User: The target is Cupin, from Pseudomonadota.

Target sequence: MPQNIFHQSSPPATGERFEPLHTQPGLLIERIISSPRIAHTEYIQPQDEWVLLLQGEAALDVAGKTVTLQSGDYLFIPAQTPHTVLEVSDGAIWLAVHIGGGV

Starting minibinder: SFFDGLGLSPEQRRFAEQFVIQQSGQLRRIRDFLRENGVSDSREIRERIAPFLDNNRIALENRGFSGDQADRIVEEILRRAN

The predicted pose of the binder on its target:
């Protein structure tokens, strides 16, 4: 049965919730649901990441450059590229595809 | 602390601390997802996660960590994800 990425998507009280949707060798697909109360953690990861903002608005720092996103926007973040969520709307929903991170 | 025995520069240590937290968290979510979807055999899970661990080793080596440092950091990622 199909599942809907917008269902059961209440944001956490703080931070972000990461939920795997699918994994296979070399590929991990996750839903991310954000609260605006984030720790501004800088991520530097070994996986290439393609990420789509499905709902909400956000601003990221990607390798020192500010990138603003609205619903429907996506970007590719190459492996080992530092990135930080600077701002994010309450209940933002992201689809993240990690290349090289799945099992 | 695990990191004290690795011979890391201060810059390497700051990176490794965040790297371990982030990668072990992702690995834990992957293992939980596999178990929720009927993959509970420890041997099968180890085989499925091996490429993830290999990618982590390569990424560390590409940032100038030695092979021994990378191996130990990857072992710690696995340990924390259990």
């Amino acid at each position: 049965m199909p599942q809907n990425i917008f269902h059961q998507s209440s944001p956490p009280a703080t931070g972000e919730r990461f939920e795997p949707l699918h994994t296979q060798p070399g590929l991990l697909i996750e839903r991310i649901i954000s609260s605006p109360r984030i720790a501004h953690t800088e991520y530097i990861q070994p996986q290439d990441e393609w990420v789509l903002l499905l709902q909400g608005e956000a601003a990221l720092d990607v390798a020192g450059k500010t990138v603003t996103l609205q619903s429907g926007d996506y970007l590719f973040i190459p492996a080992q590229t530092p990135h930080t969520v600077l701002e994010v709307s309450d209940g933002a929903i992201w689809l993240a595809v990690h290349i090289g991170g799945g099992v | 602390s695990f990191f004290d025995g690795l011979g890391l520069s201060p810059e390497q240590r700051r990176f490794a601390e965040q790297f371990v937290i982030q990668q072990s968290g992702q690995l834990r979510r992957i293992r939980d997802f596999l178990r929720e979807n009927g993959v509970s055999d420890s041997r099968e899970i180890r085989e499925r996660i091996a490429p993830f661990l290999d990618n982590n080793r390569i990424a560390l080596e590409n940032r100038g960590f030695s092979g021994d440092q990378a191996d130990r950091i990857v072992e710690e990622i696995l340990r924390r994800a259990n």

Reply: All structures and binding effects described here come from computational prediction, not from laboratory measurement.

User: What happens if binder Gln22, in helix 2, becomes Tyr?

Reply: Predicted affinity falls sharply with Gln22 to Tyr. Glutamine rests against target Tyr43, whereas the variant has no reliable placement. The ring may be too bulky here.

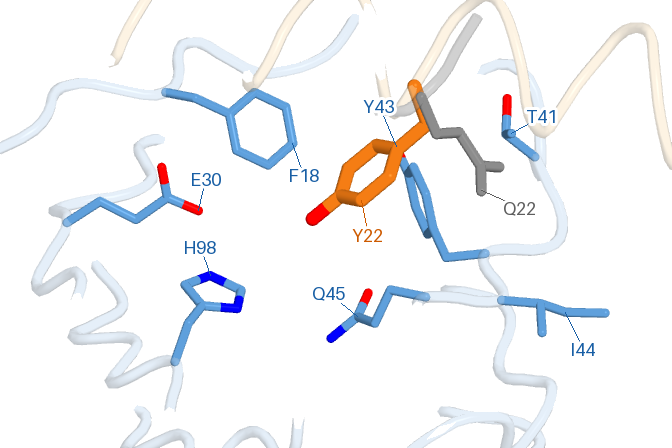
Gln22 to Tyr, with the old side chain gray, the new one orange and target residues, including Tyr43, blue. Here and below, any dashes link polar atoms that lie close in one sampled model; the discussion ignores those that don't recur across predictions.

User: And Asn55 to Lys, in helix 3?

Reply: This variant is predicted to bind much more weakly. Asparagine hydrogen-bonds to the backbone of target Gly100. Lysine leaves the docking uncertain, perhaps because a long, charged chain fits poorly so near that loop.

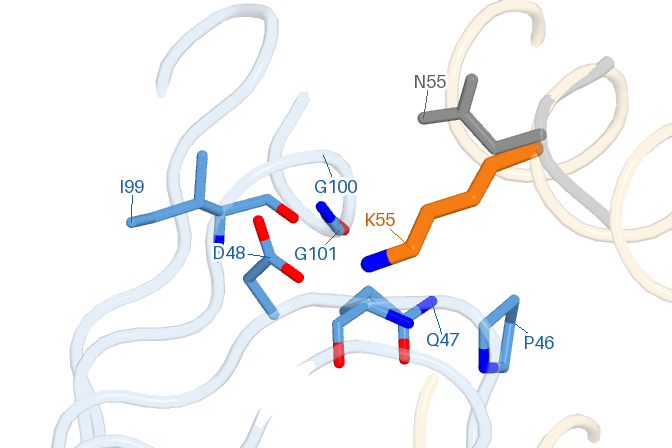
Asn55 to Lys, overlaid on the earlier pose, near target Pro46 and Gly100.

User: What about Arg29 to Ala, in helix 2?

Reply: Predicted affinity falls steeply. Arginine lies against target Phe18 and Pro20 and forms a salt bridge with target Glu30. Alanine has neither the reach nor the charge, and no dependable complex emerges.

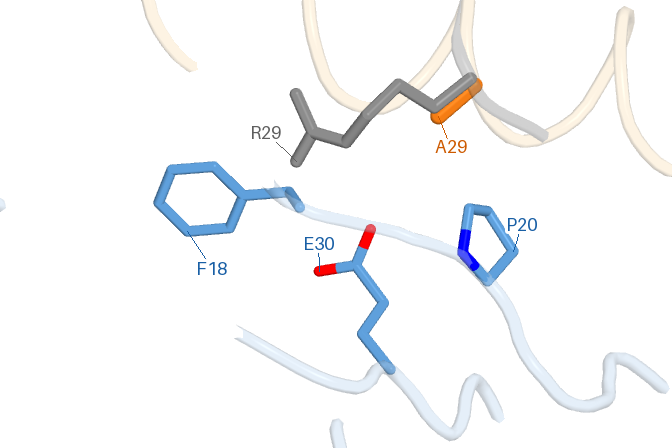
Arg29 to Ala, overlaid on the earlier pose, with target Phe18, Pro20 and Glu30.

User: How does Arg29 to Asn fare?

Reply: It too is predicted to bind far more weakly, with its position unresolved. Asparagine is polar but short and neutral, so it probably cannot replace the salt bridge to target Glu30.

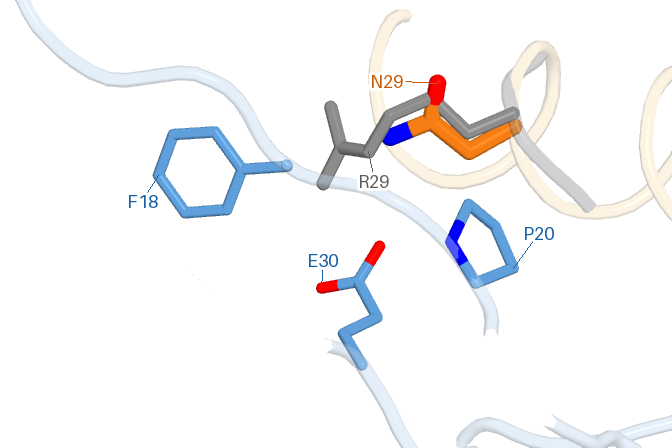
Arg29 to Asn, overlaid on the earlier pose, with target Phe18, Pro20 and Glu30.

User: What does Gln23 to Asn do in helix 2?

Reply: Predicted affinity falls. Glutamine leans on target Pro46, which asparagine, one carbon shorter, only grazes. A new contact between binder Ala59 and target Gln80 apparently does not compensate.

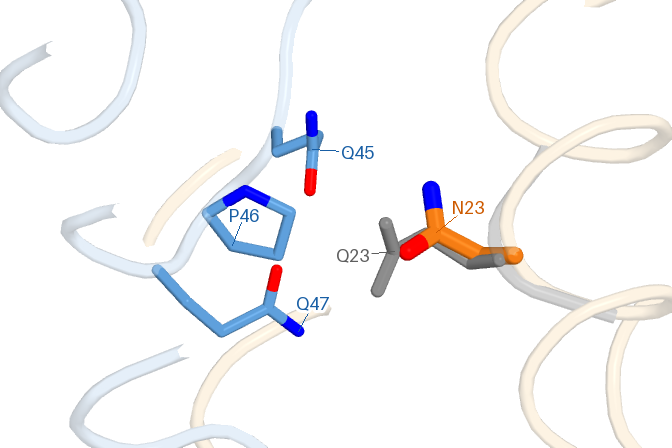
Gln23 to Asn beside target Gln45, Pro46 and Gln47.

User: And Arg29 to Trp?

Reply: Predicted affinity falls a long way, and the binding arrangement is uncertain. Tryptophan offers surface that might cover target Phe18, but no charge for target Glu30, suggesting that bulk cannot substitute for arginine.

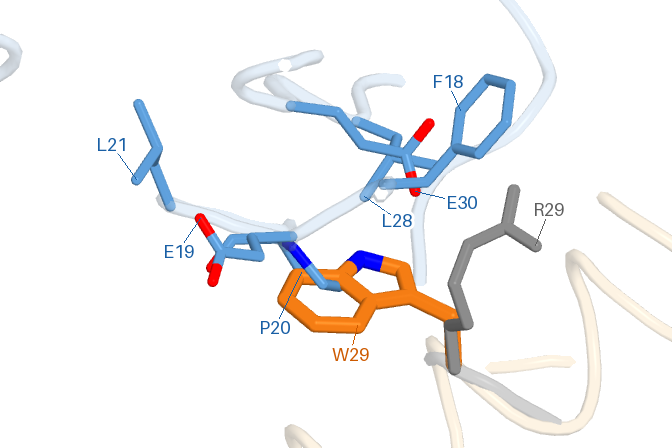
Arg29 to Trp, overlaid on the earlier pose, near target Phe18, Pro20 and Glu30.

User: What about Ile30 to Arg, in helix 2?

Reply: The swap is predicted to weaken binding greatly. Isoleucine touches target Leu28 and Val103, while arginine yields no trustworthy fit. A charge is probably unwelcome among these nonpolar neighbours.

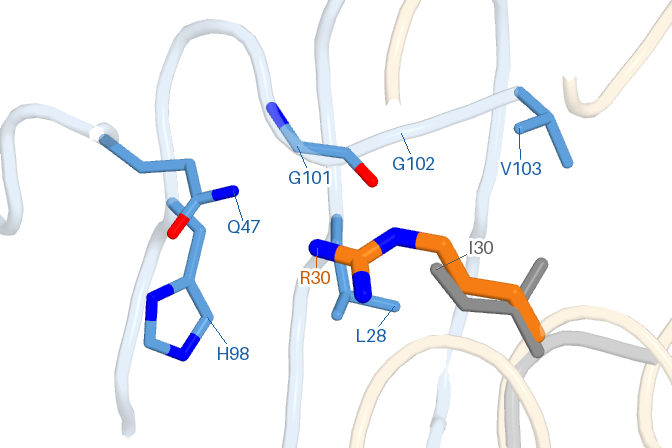
Ile30 to Arg, overlaid on the earlier pose, near target Leu28 and Val103.

User: How does Gln23 to Phe compare?

Reply: It is predicted to bind more weakly. Glutamine's contact with target Pro46 gives way to an uncertain placement. Together with the asparagine result, this suggests that both length and polarity matter.

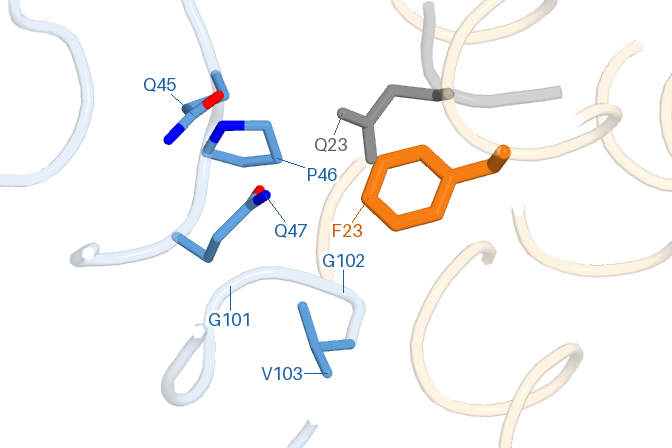
Gln23 to Phe near target Pro46, Gln47 and Val103.

User: What follows from Phe33 to Met, in helix 2?

Reply: Predicted affinity falls. Phenylalanine covers target Pro20, Leu21, His22 and Thr23, but the variant cannot be placed reliably. A flexible chain may cover that strand less well than a flat ring.

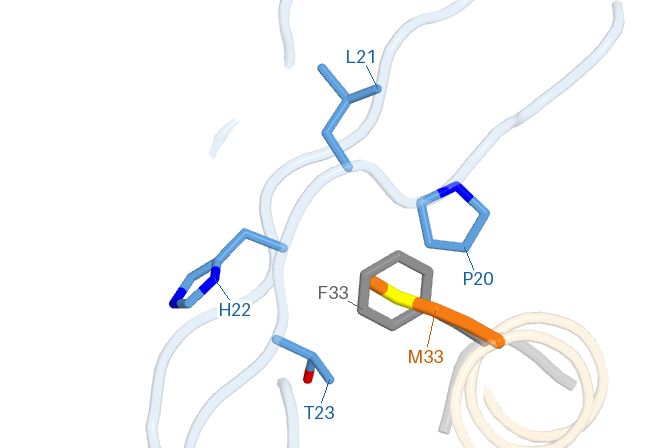
Phe33 to Met beside target Pro20 through Thr23.

User: And Phe33 to Tyr?

Reply: Here predicted affinity falls sharply. Only a hydroxyl is added to the ring that lies along target Pro20 through Thr23, yet the docking becomes unreliable. The contacts do not explain why.

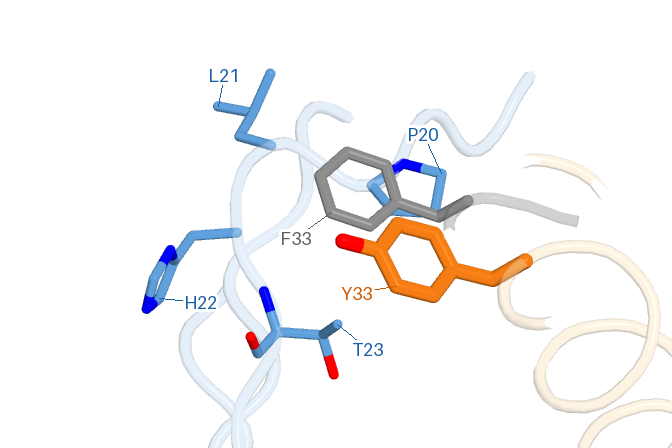
Phe33 to Tyr beside target Pro20 through Thr23.

User: What does Phe19 to Leu do in helix 2?

Reply: Predicted affinity rises greatly, and this variant replaces the starting design as the current lead. Both side chains sit against target Pro46, so the contacts leave the gain unexplained. The smaller leucine may let the helix settle better.

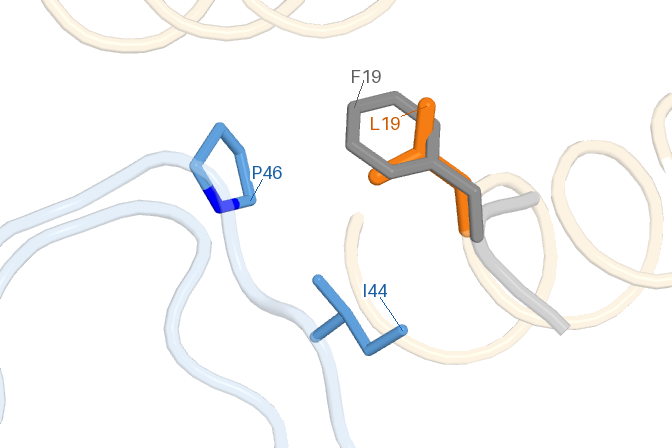
Phe19 to Leu with target Ile44 and Pro46.

User: On that lead, what about Ile30 to Gln?

Reply: It is predicted to bind much more weakly. Isoleucine meets target Leu28, whereas glutamine gives no convincing complex. As with arginine, a polar group seems ill suited to this hydrophobic spot.

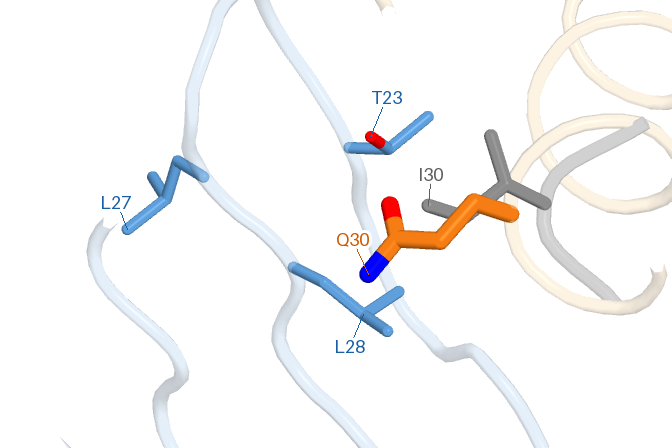
Ile30 to Gln, overlaid on the earlier pose, with target Thr23, Leu27 and Leu28.

User: How does Arg48 to Tyr, in helix 3, fare?

Reply: The variant is predicted to bind far more tightly and becomes the current lead, keeping Leu19. Arginine only skims target Thr23 through Gly26. Tyrosine nestles against target Thr23, Gln24 and Pro25, and its backbone hydrogen-bonds to that of target Gly26.

Elsewhere, the backbones of binder Pro51 and target Gly101 form a hydrogen bond, and binder Phe52 makes a backbone hydrogen bond to target Gln47. The ring may help seat this whole stretch of helix.

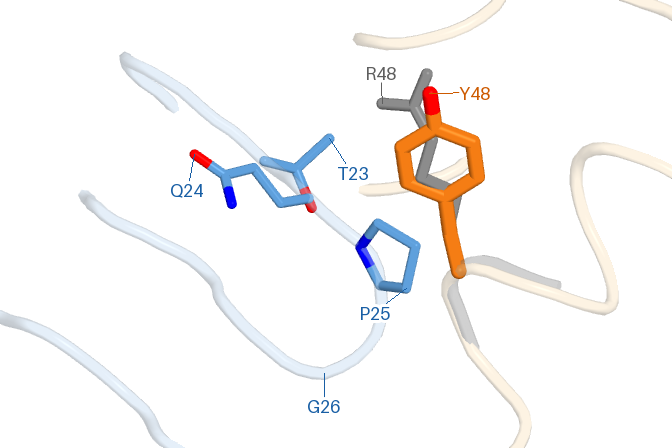
Arg48 to Tyr with target Thr23, Gln24, Pro25 and Gly26.

User: What does Phe33 to Tyr do in this background?

Reply: Predicted affinity is essentially unchanged, so the lead keeps Phe33. Tyrosine preserves the contacts with target Pro20 through Thr23 and adds a hydrogen bond to the backbone of target Leu21, without evident benefit. The better-anchored lead may tolerate a swap that the starting design cannot.

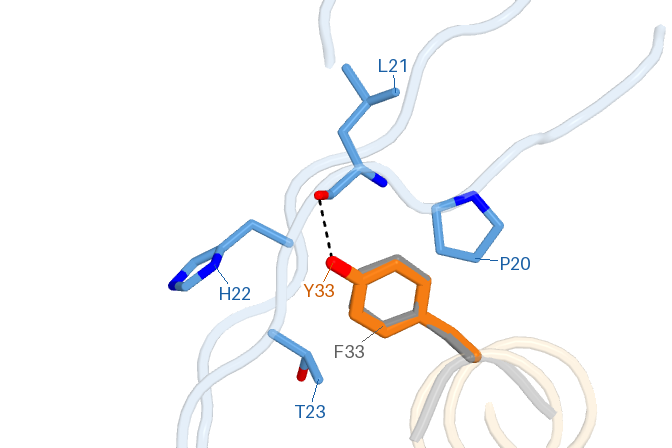
Phe33 to Tyr with target Pro20, Leu21, His22 and Thr23.

User: And Glu47 to Gln, in helix 3?

Reply: This step leaves predicted affinity about level and is not carried forward. Either side chain merely brushes target Pro25, so the charge here probably matters little.

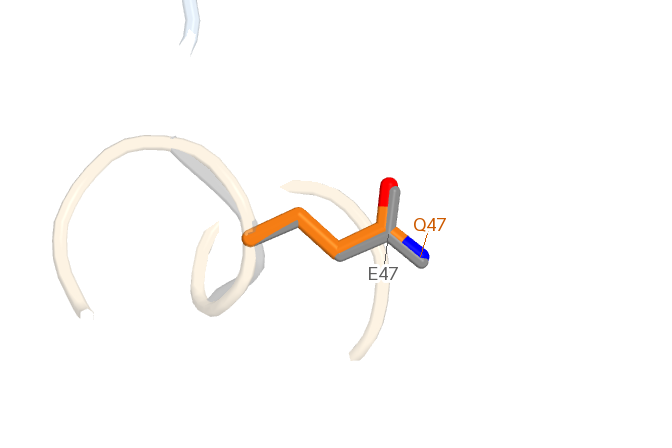
Glu47 to Gln, with no target residue close enough to draw.

User: What about Leu34 to Tyr, in helix 2?

Reply: Predicted affinity falls heavily. Leucine tucks against target Thr23, while tyrosine leaves the binder's position in doubt. There may be too little room for the ring.

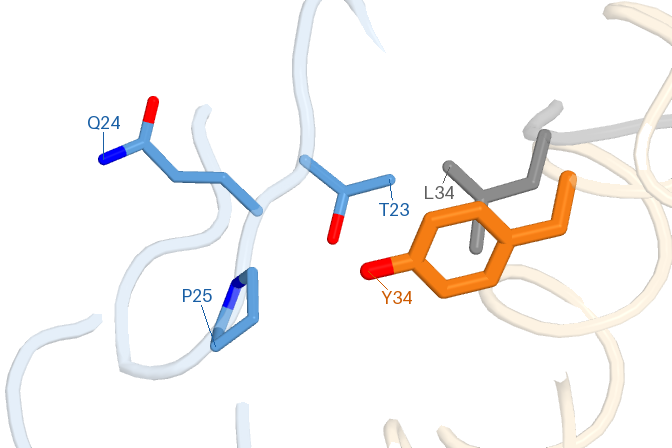
Leu34 to Tyr near target Thr23, Gln24 and Pro25.

User: How does Gln26 to Phe, in helix 2, compare?

Reply: Predicted affinity rises, and Phe26 joins Leu19 and Tyr48 in the current lead. Glutamine contacts target Leu28; phenylalanine also reaches target Gln47 and His98, probably filling that space more fully. Binder Phe52 gains a contact with target Ile99 but loses its hydrogen bond to target Gln47, and binder Arg29 loses touch with target Pro20.

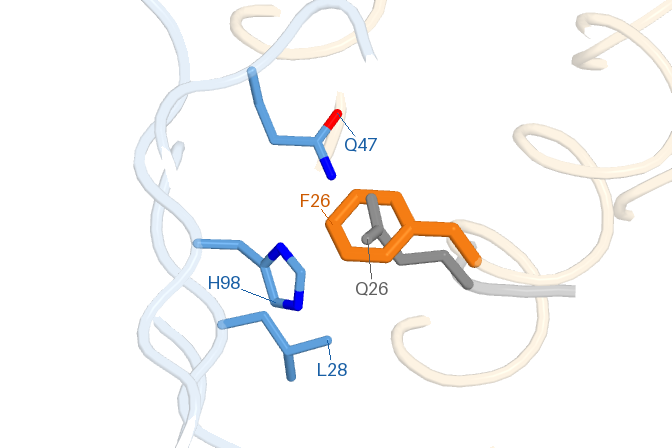
Gln26 to Phe with target Leu28, Gln47 and His98.

User: And Tyr48 to Leu?

Reply: That variant is predicted to bind more weakly, so Tyr48 stays. Leucine retains the contacts with target Gln24 and Pro25 and the backbone bond to target Gly26, but misses target Thr23. Binder Phe52 also parts from target Ile99. The breadth of the ring seems to matter.

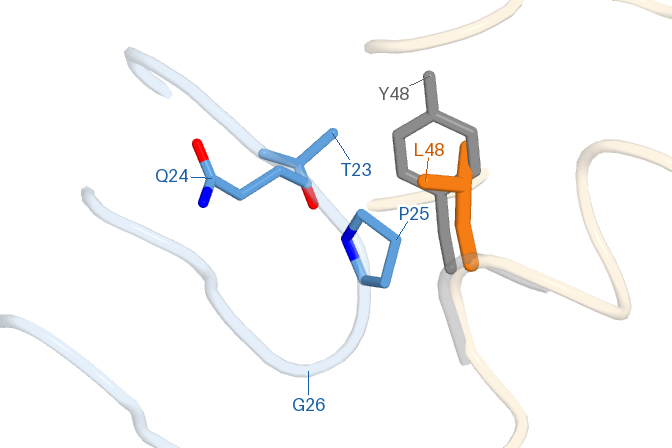
Tyr48 to Leu beside target Thr23 through Gly26.

User: What does Arg63 to Phe do in helix 3?

Reply: Predicted affinity holds roughly steady, and the lead keeps Arg63. Arginine scarcely reaches target Ile44, and phenylalanine makes no lasting contact, suggesting a peripheral position.

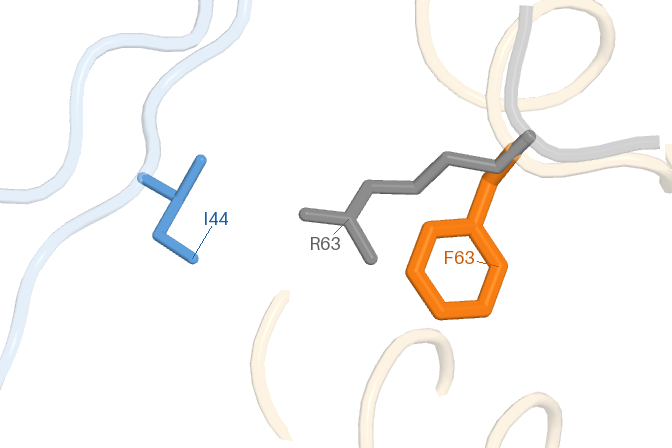
Arg63 to Phe near target Ile44.

User: Which design comes out best overall?

Reply: The one combining Phe19 to Leu, Gln26 to Phe and Arg48 to Tyr. It is predicted to bind far more tightly than the starting design, with a confidently modelled interface.

Its sequence: SFFDGLGLSPEQRRFAEQLVIQQSGFLRRIRDFLRENGVSDSREIREYIAPFLDNNRIALENRGFSGDQADRIVEEILRRAN

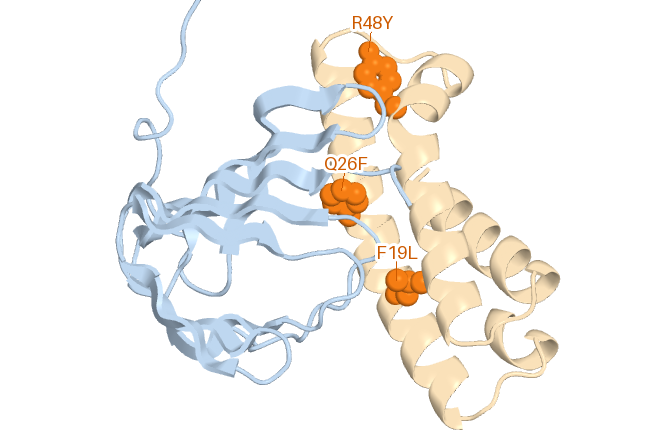
The whole final complex, with the target pale blue, the binder pale orange and the changed side chains Leu19, Phe26 and Tyr48 as orange spheres.

User: What does this target want from a binder?

Reply: The predictions favor closely fitted nonpolar side chains, supported by specific polar contacts. On binder helix 2, that means leucine at 19 against target Pro46, phenylalanine at 26 and isoleucine at 30 against target Leu28, phenylalanine at 33 along target Pro20 through Thr23, and leucine at 34 beside target Thr23. They also favor glutamines at 22 and 23, and arginine at 29 to pair with target Glu30.

On helix 3, they favor tyrosine at 48 across target Thr23 through Pro25, and a small, polar asparagine at 55 by the target's Gly100 loop. Binder Pro51 and Phe52 also line that loop, though no swap tests them.

The predictions argue against removing the charge at binder position 29, putting polar groups at 30, shortening or enlarging Gln23, placing lysine at 55, or introducing tyrosine at 22 or 34. Aromatic rings are favored only at particular positions, apparently where the target offers both room and a surface to rest on.